# A minibinder for an E. coli glycosyltransferase 2-like protein

The starting design is an 85-residue minibinder that lays its fourth strand alongside a strand of the target, a glycosyltransferase 2-like prokaryotic type domain-containing protein from Escherichia coli. All structures and binding outcomes here are computed, and none is measured.

Target: MLTIITPVHCTSRNDYLYQRTKYFIENSYIDSKIERIIVDFGSLDSIMEEFKTLSKNKGIEFYSLGLKGESFSIGLCRNYGVTKAKKEFITFQDVDLYAPQSIYKSILLRLSSSKEYNYIESVPCLYLSEDYTEEYKKKESWDDAHNDAYQNYQLKNTQVSRCMLLLRQ

Starting design: MIRSKEVTSEDGDIRVRISLIRNEEFVVISYDIIQDGFLFRESLIFEAAHVSRAIQAEAIEVLSEQAAERAGFDDLGIRPSDLLN

Modelled complex:
């Protein structure tokens, strides 16, 4: 039903982006109705091979563009992922976007009932303060972060690039 | 459980709908703008165990304001009580 495309680009294991990307892959919600595609831009070879192995273990499709030394382009990764997407709907999810299981289940329910239209859906993300982010890093759990972010943060329109935009192919 | 309320522009060209979907796991509050066979939707999704009635009412108000602005209405006339019984 849904293809989720995730760009990845990590050039150092000392970067928090490496830890975040590894967490994202290891904790991805897996469902038979969801196709996950990771597109690596140009990660360091040893990191790229690690992410490829982690992805394979989770049943996530993995592609590498091999664009080392180039400026990271999320757009190139997303466009490439779209060419590989096989499901009716497409969305993009960056590695720094947390989504609990209930988010995916609700999306799948809504998509199954939206047959009549050229369809665009925006699911805005909520930004955590730096203090909350450090707290949840210490807990090694993001289960409460969703509820806390909503209760302690005013709702605002998010930019399309910072939310899950659900599109019918 | 699904509840919704819909308003249509004076010329009939634009339909705006506010919806609430609830089960044991989640509550989804959305607006739809429907025009010329296109549906634009924006959704706020909550875990049912963690969302209060007050937060749901605020979400309905915020999404109603955003939908009105995007669709060119002054006010949809849709209130939290229309969706929260």
């Amino acid at each position: 039903m849904l293809t989720i495309i995730t760009p990845v680009h990590c050039t150092s294991r000392n970067d928090y982006l490496y830890q975040r990307t590894k967490y994202f892959i290891e904790n991805s919600y897996i469902d038979s109705k969801i196709e996950r595609i990771i597109v690596d831009f140009g990660s360091l070879d040893s990191i790229m091979e690690e992410f490829k192995t982690l992805s394979k273990n989770k049943g996530i499709e993995f592609y590498s563009l091999g664009l080392k030394g180039e400026s990271f382009s999320i757009g190139l990764c997303r466009n490439y992922g779209v060419t590989k997407a096989k499901k009716e709907f497409i969305t993009f999810q960056d590695v720094d976007l947390y989504a609990p299981q209930s988010i995916y289940k609700s999306i799948l329910l809504r998509l199954s009932s939206s047959k009549e239209y050229n369809y665009i859906e925006s699911v805005p993300c909520l930004y955590l303060s730096e203090d909350y982010t450090e707290e949840y890093k210490k807990k090694e759990s993001w289960d409460d972060a969703h509820n806390d972010a909503y209760q302690n943060y005013q709702l605002k329109n998010t930019q399309v690039s910072r939310c899950m935009l659900l599109l019918r192919q | 459980m699904i509840r919704s309320k819909e308003v249509t522009s004076e010329d009939g060209d634009i339909r705006v709908r506010i919806s609430l979907i609830r089960n044991e796991e989640f509550v989804v509050i959305s607006y739809d703008i429907i025009q010329d066979g296109f549906l634009f939707r924006e959704s706020l999704i909550f875990e049912a165990a963690h969302v209060s009635r007050a937060i749901q009412a605020e979400a309905i108000e915020v999404l109603s304001e955003q939908a009105a602005e995007r669709a060119g209405f002054d006010d949809l006339g849709i209130r939290p009580s229309d969706l929260l019984n």

Residues numbered 100 or above are the target's, and lower numbers are the binder's. The backbones of G37, L39, R41 and S43 hydrogen-bond to N118, I120 and S122. On one side, strand 3 rests against the target helix bearing K105 to R110. On the other, the binder's helix reaches Q151 and L155. Each round alters the running best and is compared with it.

## Round 1: E42R, H50Y

E42, in strand 4, packs on S122 and P124, and loop residue H50 on N147. What happens to binding with E42R and H50Y?

Result: Predicted binding improves, and both substitutions are kept. R42 stays on P124, while Y50 stays on N147 and hydrogen-bonds through its backbone to Q151. That bond or the charge reversal at 42 may help.

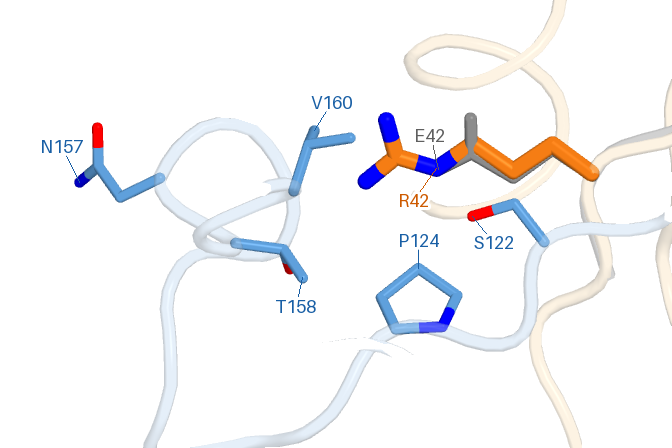
E42R near target S122 and P124, with the old side chain gray, the new one orange and target residues blue. Each close-up shows one of several predicted models, with close polar atoms joined by dashes; only those that persist from model to model count as bonds in the text.

## Round 2: F38H, I45T, I55K

In strand 4, F38 packs on N118 and I120, and I45 on I103, S106 and V123. Helix residue I55 grazes Y150 and L155. Only predicted gains are worth keeping, so do F38H, I45T and I55K qualify?

Result: They qualify; computed binding goes up, making this the running best. H38 hydrogen-bonds to N118, T45 to S106, and K55 to the backbone of Y150 and Y153. Polar groups plausibly suit these partners better than hydrocarbon does.

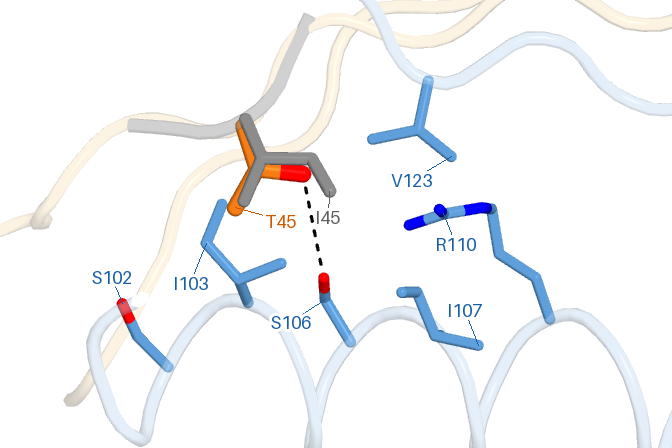
I45T among target I103, S106, R110 and V123.

## Round 3: F26L, H38E, E47D

F26, in strand 3, covers S102, K105, S106 and L109. H38 bonds to N118, while E47, in strand 4, bonds to S102 and touches N147. Does binding survive F26L, H38E and E47D intact?

Result: No, it weakens in the prediction, and the variant is dropped. L26 misses L109, E38 loses the hydrogen bond, and D47 makes no lasting contact. Shorter side chains at 26 and 47 may lack the reach.

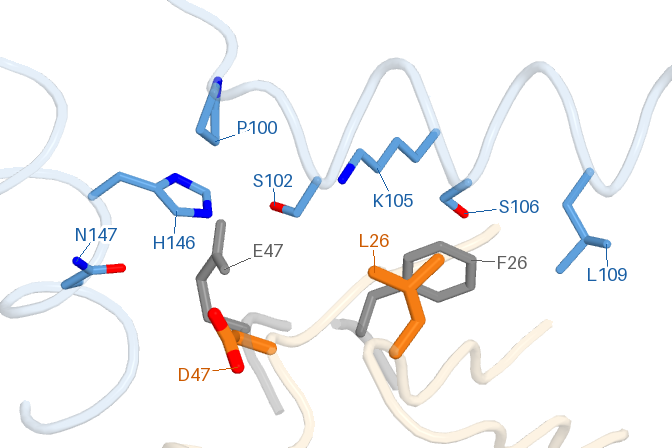
F26L and E47D near target S102, L109 and N147.

## Round 4: F26L, E47D

F26 again starts on the helix around L109, and E47 on S102 and N147. How does binding respond to F26L and E47D with H38 left alone?

Result: Predicted binding deteriorates, so neither is kept. The same contacts vanish at 26 and 47. This pair is enough to cause a loss without H38E, though the share of each is unknown.

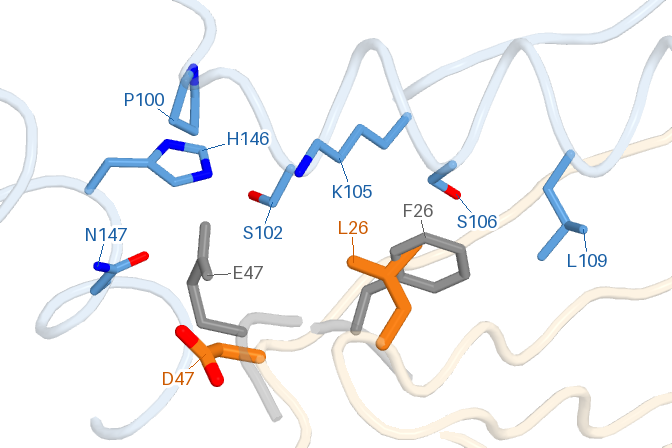
F26L and E47D beside target K105, S106, L109 and N147.

## Round 5: V28D, H38F, F46S

V28, in strand 3, packs on R110, H38 bonds to N118, and F46, in strand 4, packs on Y150. Do V28D, H38F and F46S earn a place by improving binding?

Result: They do; modelled binding rises sharply, and all three carry forward. D28 forms a salt bridge with R110, the restored F38 regains I120, and S46 still touches Y150. Pairing an acid with the arginine is an attractive explanation, but is not tested alone.

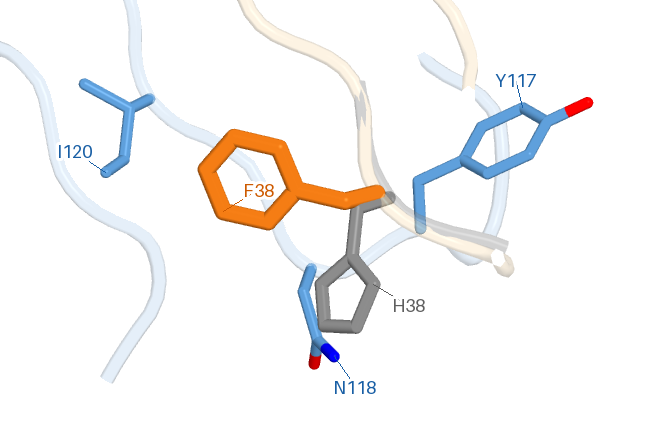
H38F beside target Y117, N118 and I120.

## Round 6: L39Q, V51A, E58D

L39, in the paired strand, packs on Y117 and Y119, and loop residue V51 on Y150. Helix residue E58 bonds to the backbone of L155. Does binding withstand L39Q, V51A and E58D?

Result: No, it is predicted to weaken greatly, and the running best stands. Q39 keeps leucine's contacts, but a polar amide probably suits the tyrosine rings less well. A51 loses Y150, and the shorter D58 only brushes L155.

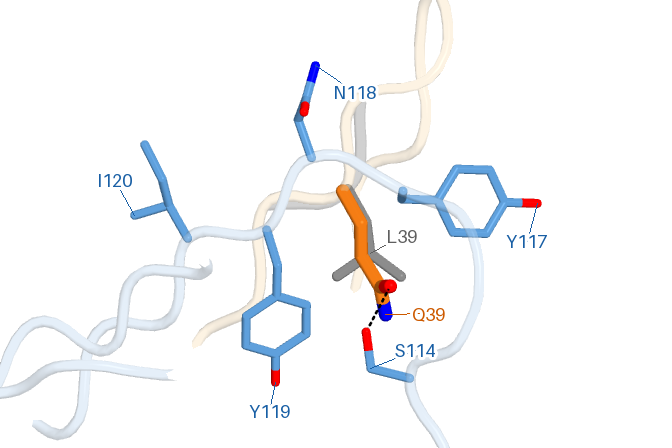
L39Q near target Y117 and Y119.

## Round 7: F26Y, D28S, F38L

F26 lies on K105, S106 and L109, D28 pairs with R110, and F38 packs on N118 and I120. What do F26Y, D28S and F38L do to binding?

Result: Computed binding deteriorates badly, so they are discarded. Y26 touches S102 but loses L109, S28 offers R110 only a hydrogen bond, and L38 keeps both partners. The lost charge pairing and hydrophobic contact may both contribute.

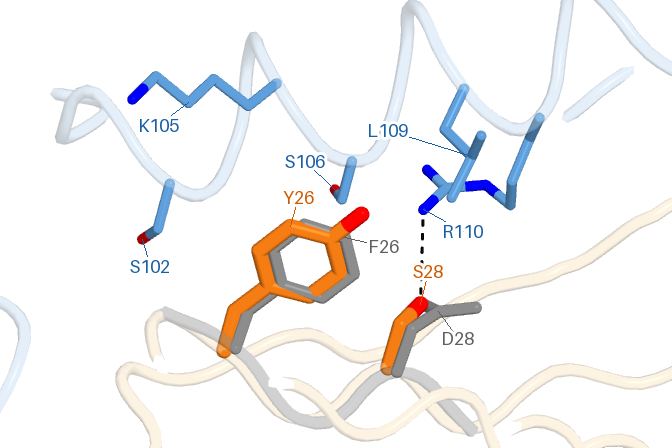
F26Y and D28S near target L109 and R110.

## Round 8: D28S, E58R

D28 holds the salt bridge to R110, and E58 bonds to the backbone of L155. Do D28S and E58R qualify as an improvement?

Result: They don't; predicted binding goes down, and both acids stay. S28 again makes a hydrogen bond in place of the salt bridge. R58 has no lasting contact, perhaps because arginine cannot accept a hydrogen bond as glutamate can.

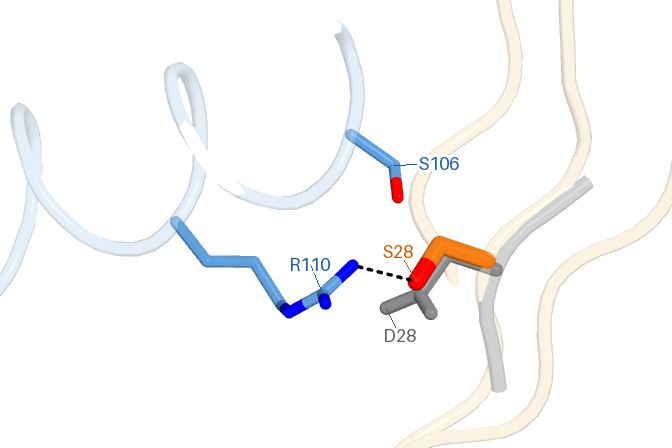
D28S beside target S106 and R110.

## Round 9: L39N, E47F, V51T

L39 rests on Y117 and Y119, E47 now only skims P100, S102 and N147, and V51 packs on Y150. Does binding survive L39N, E47F and V51T?

Result: No, it is predicted to be far weaker, and the variant is dropped. It cannot be placed reliably on the target, so its contacts are unknown. As in round 6, making position 39 polar may be costly.

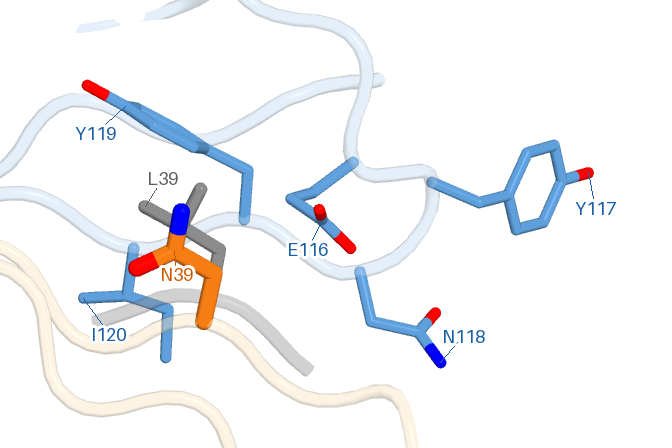
L39N near target Y117, N118 and Y119.

## Round 10: F38I, V51L, E69Q

F38 packs on N118 and I120, V51 on Y150, and helix residue E69 grazes Q159. What happens to binding with F38I, V51L and E69Q?

Result: Modelled binding falls steeply, and none is kept. I38 scarcely reaches its neighbours, L51 keeps Y150, and Q69 loses touch. K55 and E58 also lose backbone partners at Y150 and L155. Isoleucine may cover less surface than the phenyl ring.

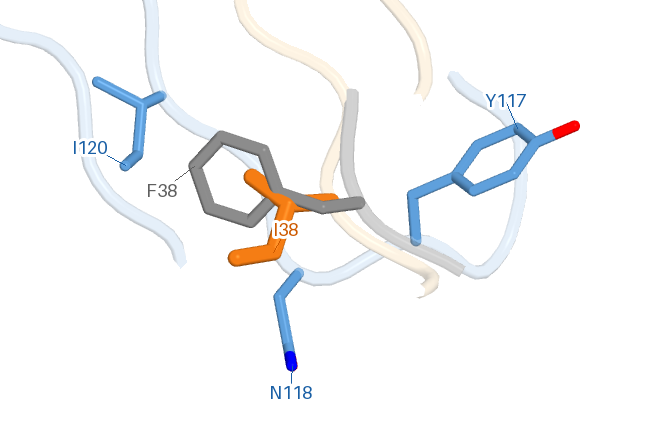
F38I beside target Y117, N118 and I120.

## Round 11: G37M, S43R, V62T

Loop residue G37 bonds to the backbone of N118. S43 pairs with S122 and bonds to R110 and E121, while helix residue V62 packs on L155 and K156. Do G37M, S43R and V62T make the cut?

Result: They don't; predicted binding drops heavily, with no dependable placement. Arginine at 43 could crowd and repel R110, and the loop may need glycine's flexibility.

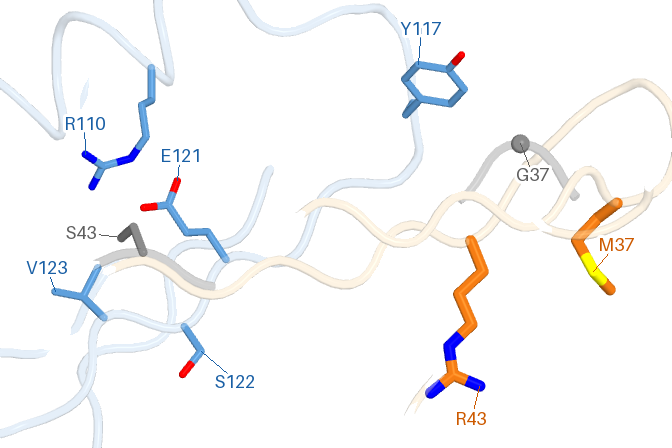
S43R and G37M, laid onto the earlier design's pose, near target R110, Y117 and E121.

## Round 12: G37L, Q66T

G37 bonds to N118, while helix residue Q66 bonds to T158 and packs on Q159. Does binding come through G37L and Q66T intact?

Result: No, computed binding weakens greatly, and the pair is rejected. Again the binding arrangement is uncertain. Leucine may strain the loop, or threonine may be too short to reach T158.

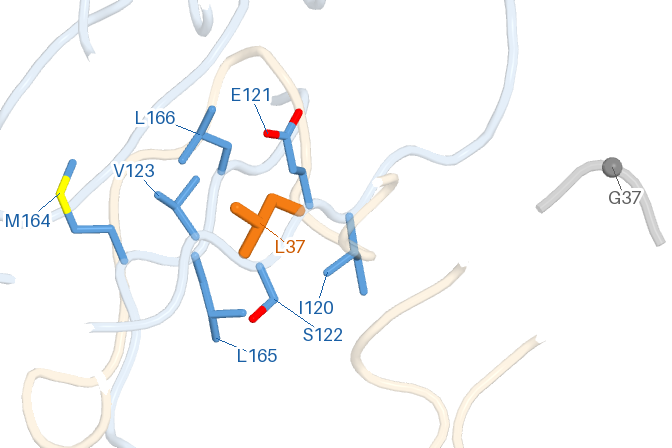
G37L, laid onto the earlier design's pose, with target I120, S122 and L165.

## Round 13: G37H, F40Q

G37 begins the strand pairing at N118, and F40, in strand 4, packs on I120. How does binding fare with G37H and F40Q?

Result: Predicted binding deteriorates severely, and the running best stands. H37 keeps the backbone bond and Q40 still touches I120, so the contacts at these positions explain little. Loop strain or a polar group against isoleucine could be responsible.

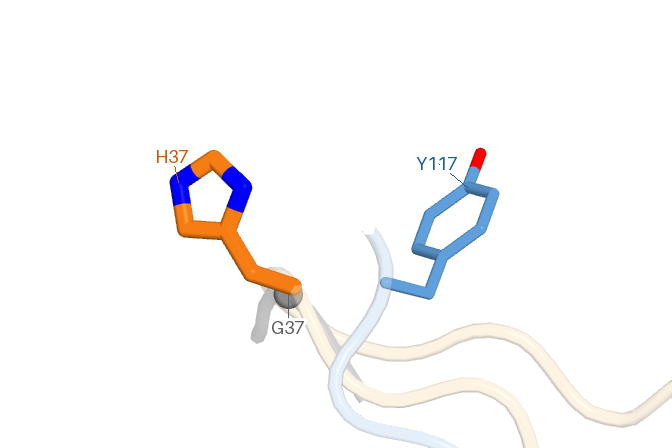
G37H beside target Y117.

## Round 14: I2T, Q56L, S64T

I2, in strand 1, and helix residues Q56 and S64 make no lasting contact with the target. Do I2T, Q56L and S64T qualify as a gain?

Result: They qualify; modelled binding goes up, giving a new running best. L56 just brushes Y150, T2 and T64 stay clear, and R42 moves its hydrogen bond from S122 to the backbone of T158. These small shifts do not clearly explain the gain.

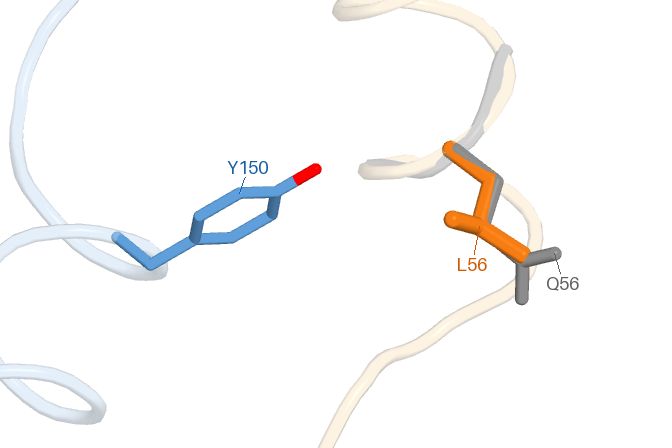
Q56L beside target Y150.

## Round 15: F40A, R42W, E58P

F40 packs on I120, R42 touches S122 and P124 and bonds to T158, and E58 bonds to L155. Does binding survive F40A, R42W and E58P?

Result: No, it is predicted to weaken sharply, so they are discarded. A40 hardly reaches I120, W42 trades P124 and T158 for R162, and P58 loses contact. Proline may also distort the helix.

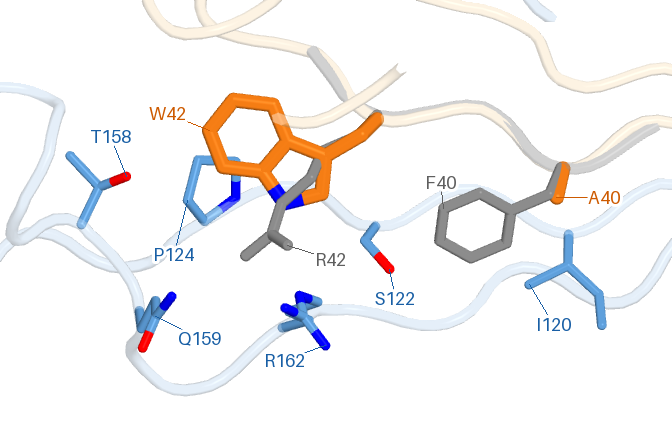
R42W and F40A near target I120, S122, P124 and R162.

## Round 16: F38H, E58D, Q66R

F38 packs on N118, E58 bonds to L155, and Q66 to T158. What happens to binding with F38H, E58D and Q66R?

Result: Computed binding deteriorates greatly, no trustworthy placement emerges, and none is kept. H38 was part of a gain in round 2, so suspicion leans toward the lost helix anchors at 58 and 66.

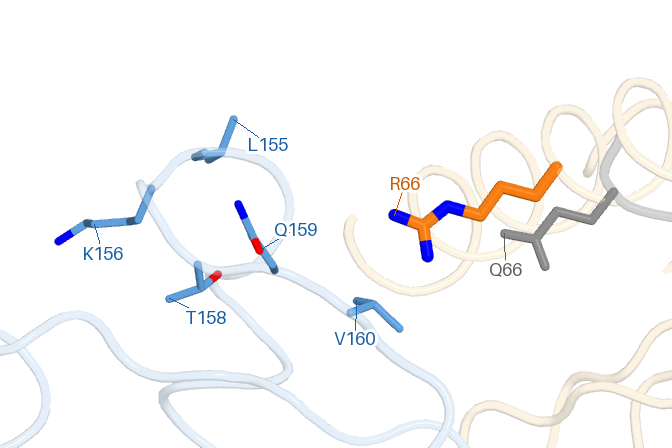
Q66R near target T158 and Q159.

## Round 17: D28V, T45I, Y50H

D28 pairs with R110, T45 bonds to S106 and R110, and Y50 packs on N147. Does reverting them with D28V, T45I and Y50H count as an improvement?

Result: It doesn't; predicted binding falls a long way, and the running best stands. V28 and I45 merely pack on R110, while H50 keeps N147 and bonds through its backbone to Q151. Stripping R110 of polar partners is a likely cause.

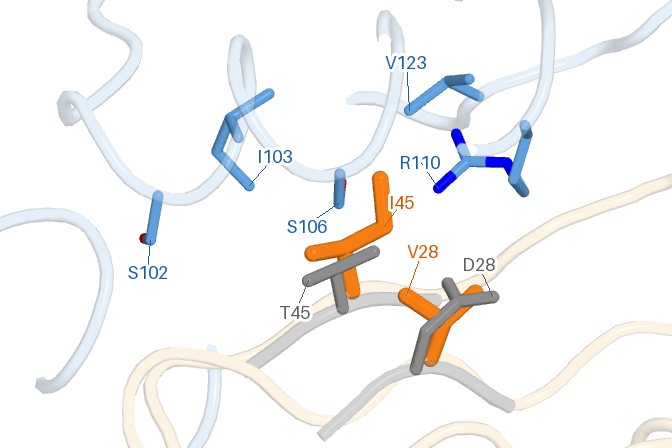
T45I and D28V near target S106 and R110.

## The best design

The round 14 design is the best overall, with a confidently modelled interface and predicted binding far better than the start. It carries I2T, V28D, E42R, I45T, F46S, H50Y, I55K, Q56L and S64T.

Final design: MTRSKEVTSEDGDIRVRISLIRNEEFVDISYDIIQDGFLFRRSLTSEAAYVSRAKLAEAIEVLTEQAAERAGFDDLGIRPSDLLN

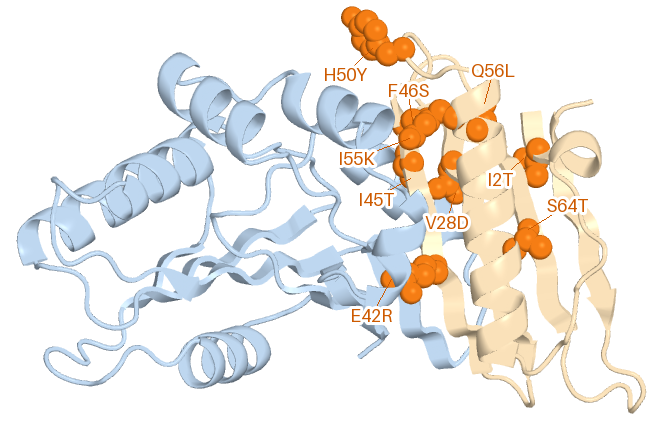
The final complex, with the target pale blue, the binder pale orange and side chains that differ from the start as orange spheres.

## What this target wants

Substitutions always come in groups here, so preferences at single positions are inferences. The predictions favor a strand paired with N118 to S122, entered through glycine at 37 and lined with hydrophobic F38, L39 and F40 against Y117 to I120. Around R110 they favor an acid at 28 and small hydroxyl side chains at 43 and 45, with F26 reaching L109 nearby. Along the binder's helix they favor long polar side chains, with K55 and E58 bonding to the target backbone from Y150 to L155, and Q66 to T158.

They argue against bulk at 37, polar residues at 39 or 40, removing the charge at 28, and shortening or replacing the helix anchors at 58 and 66.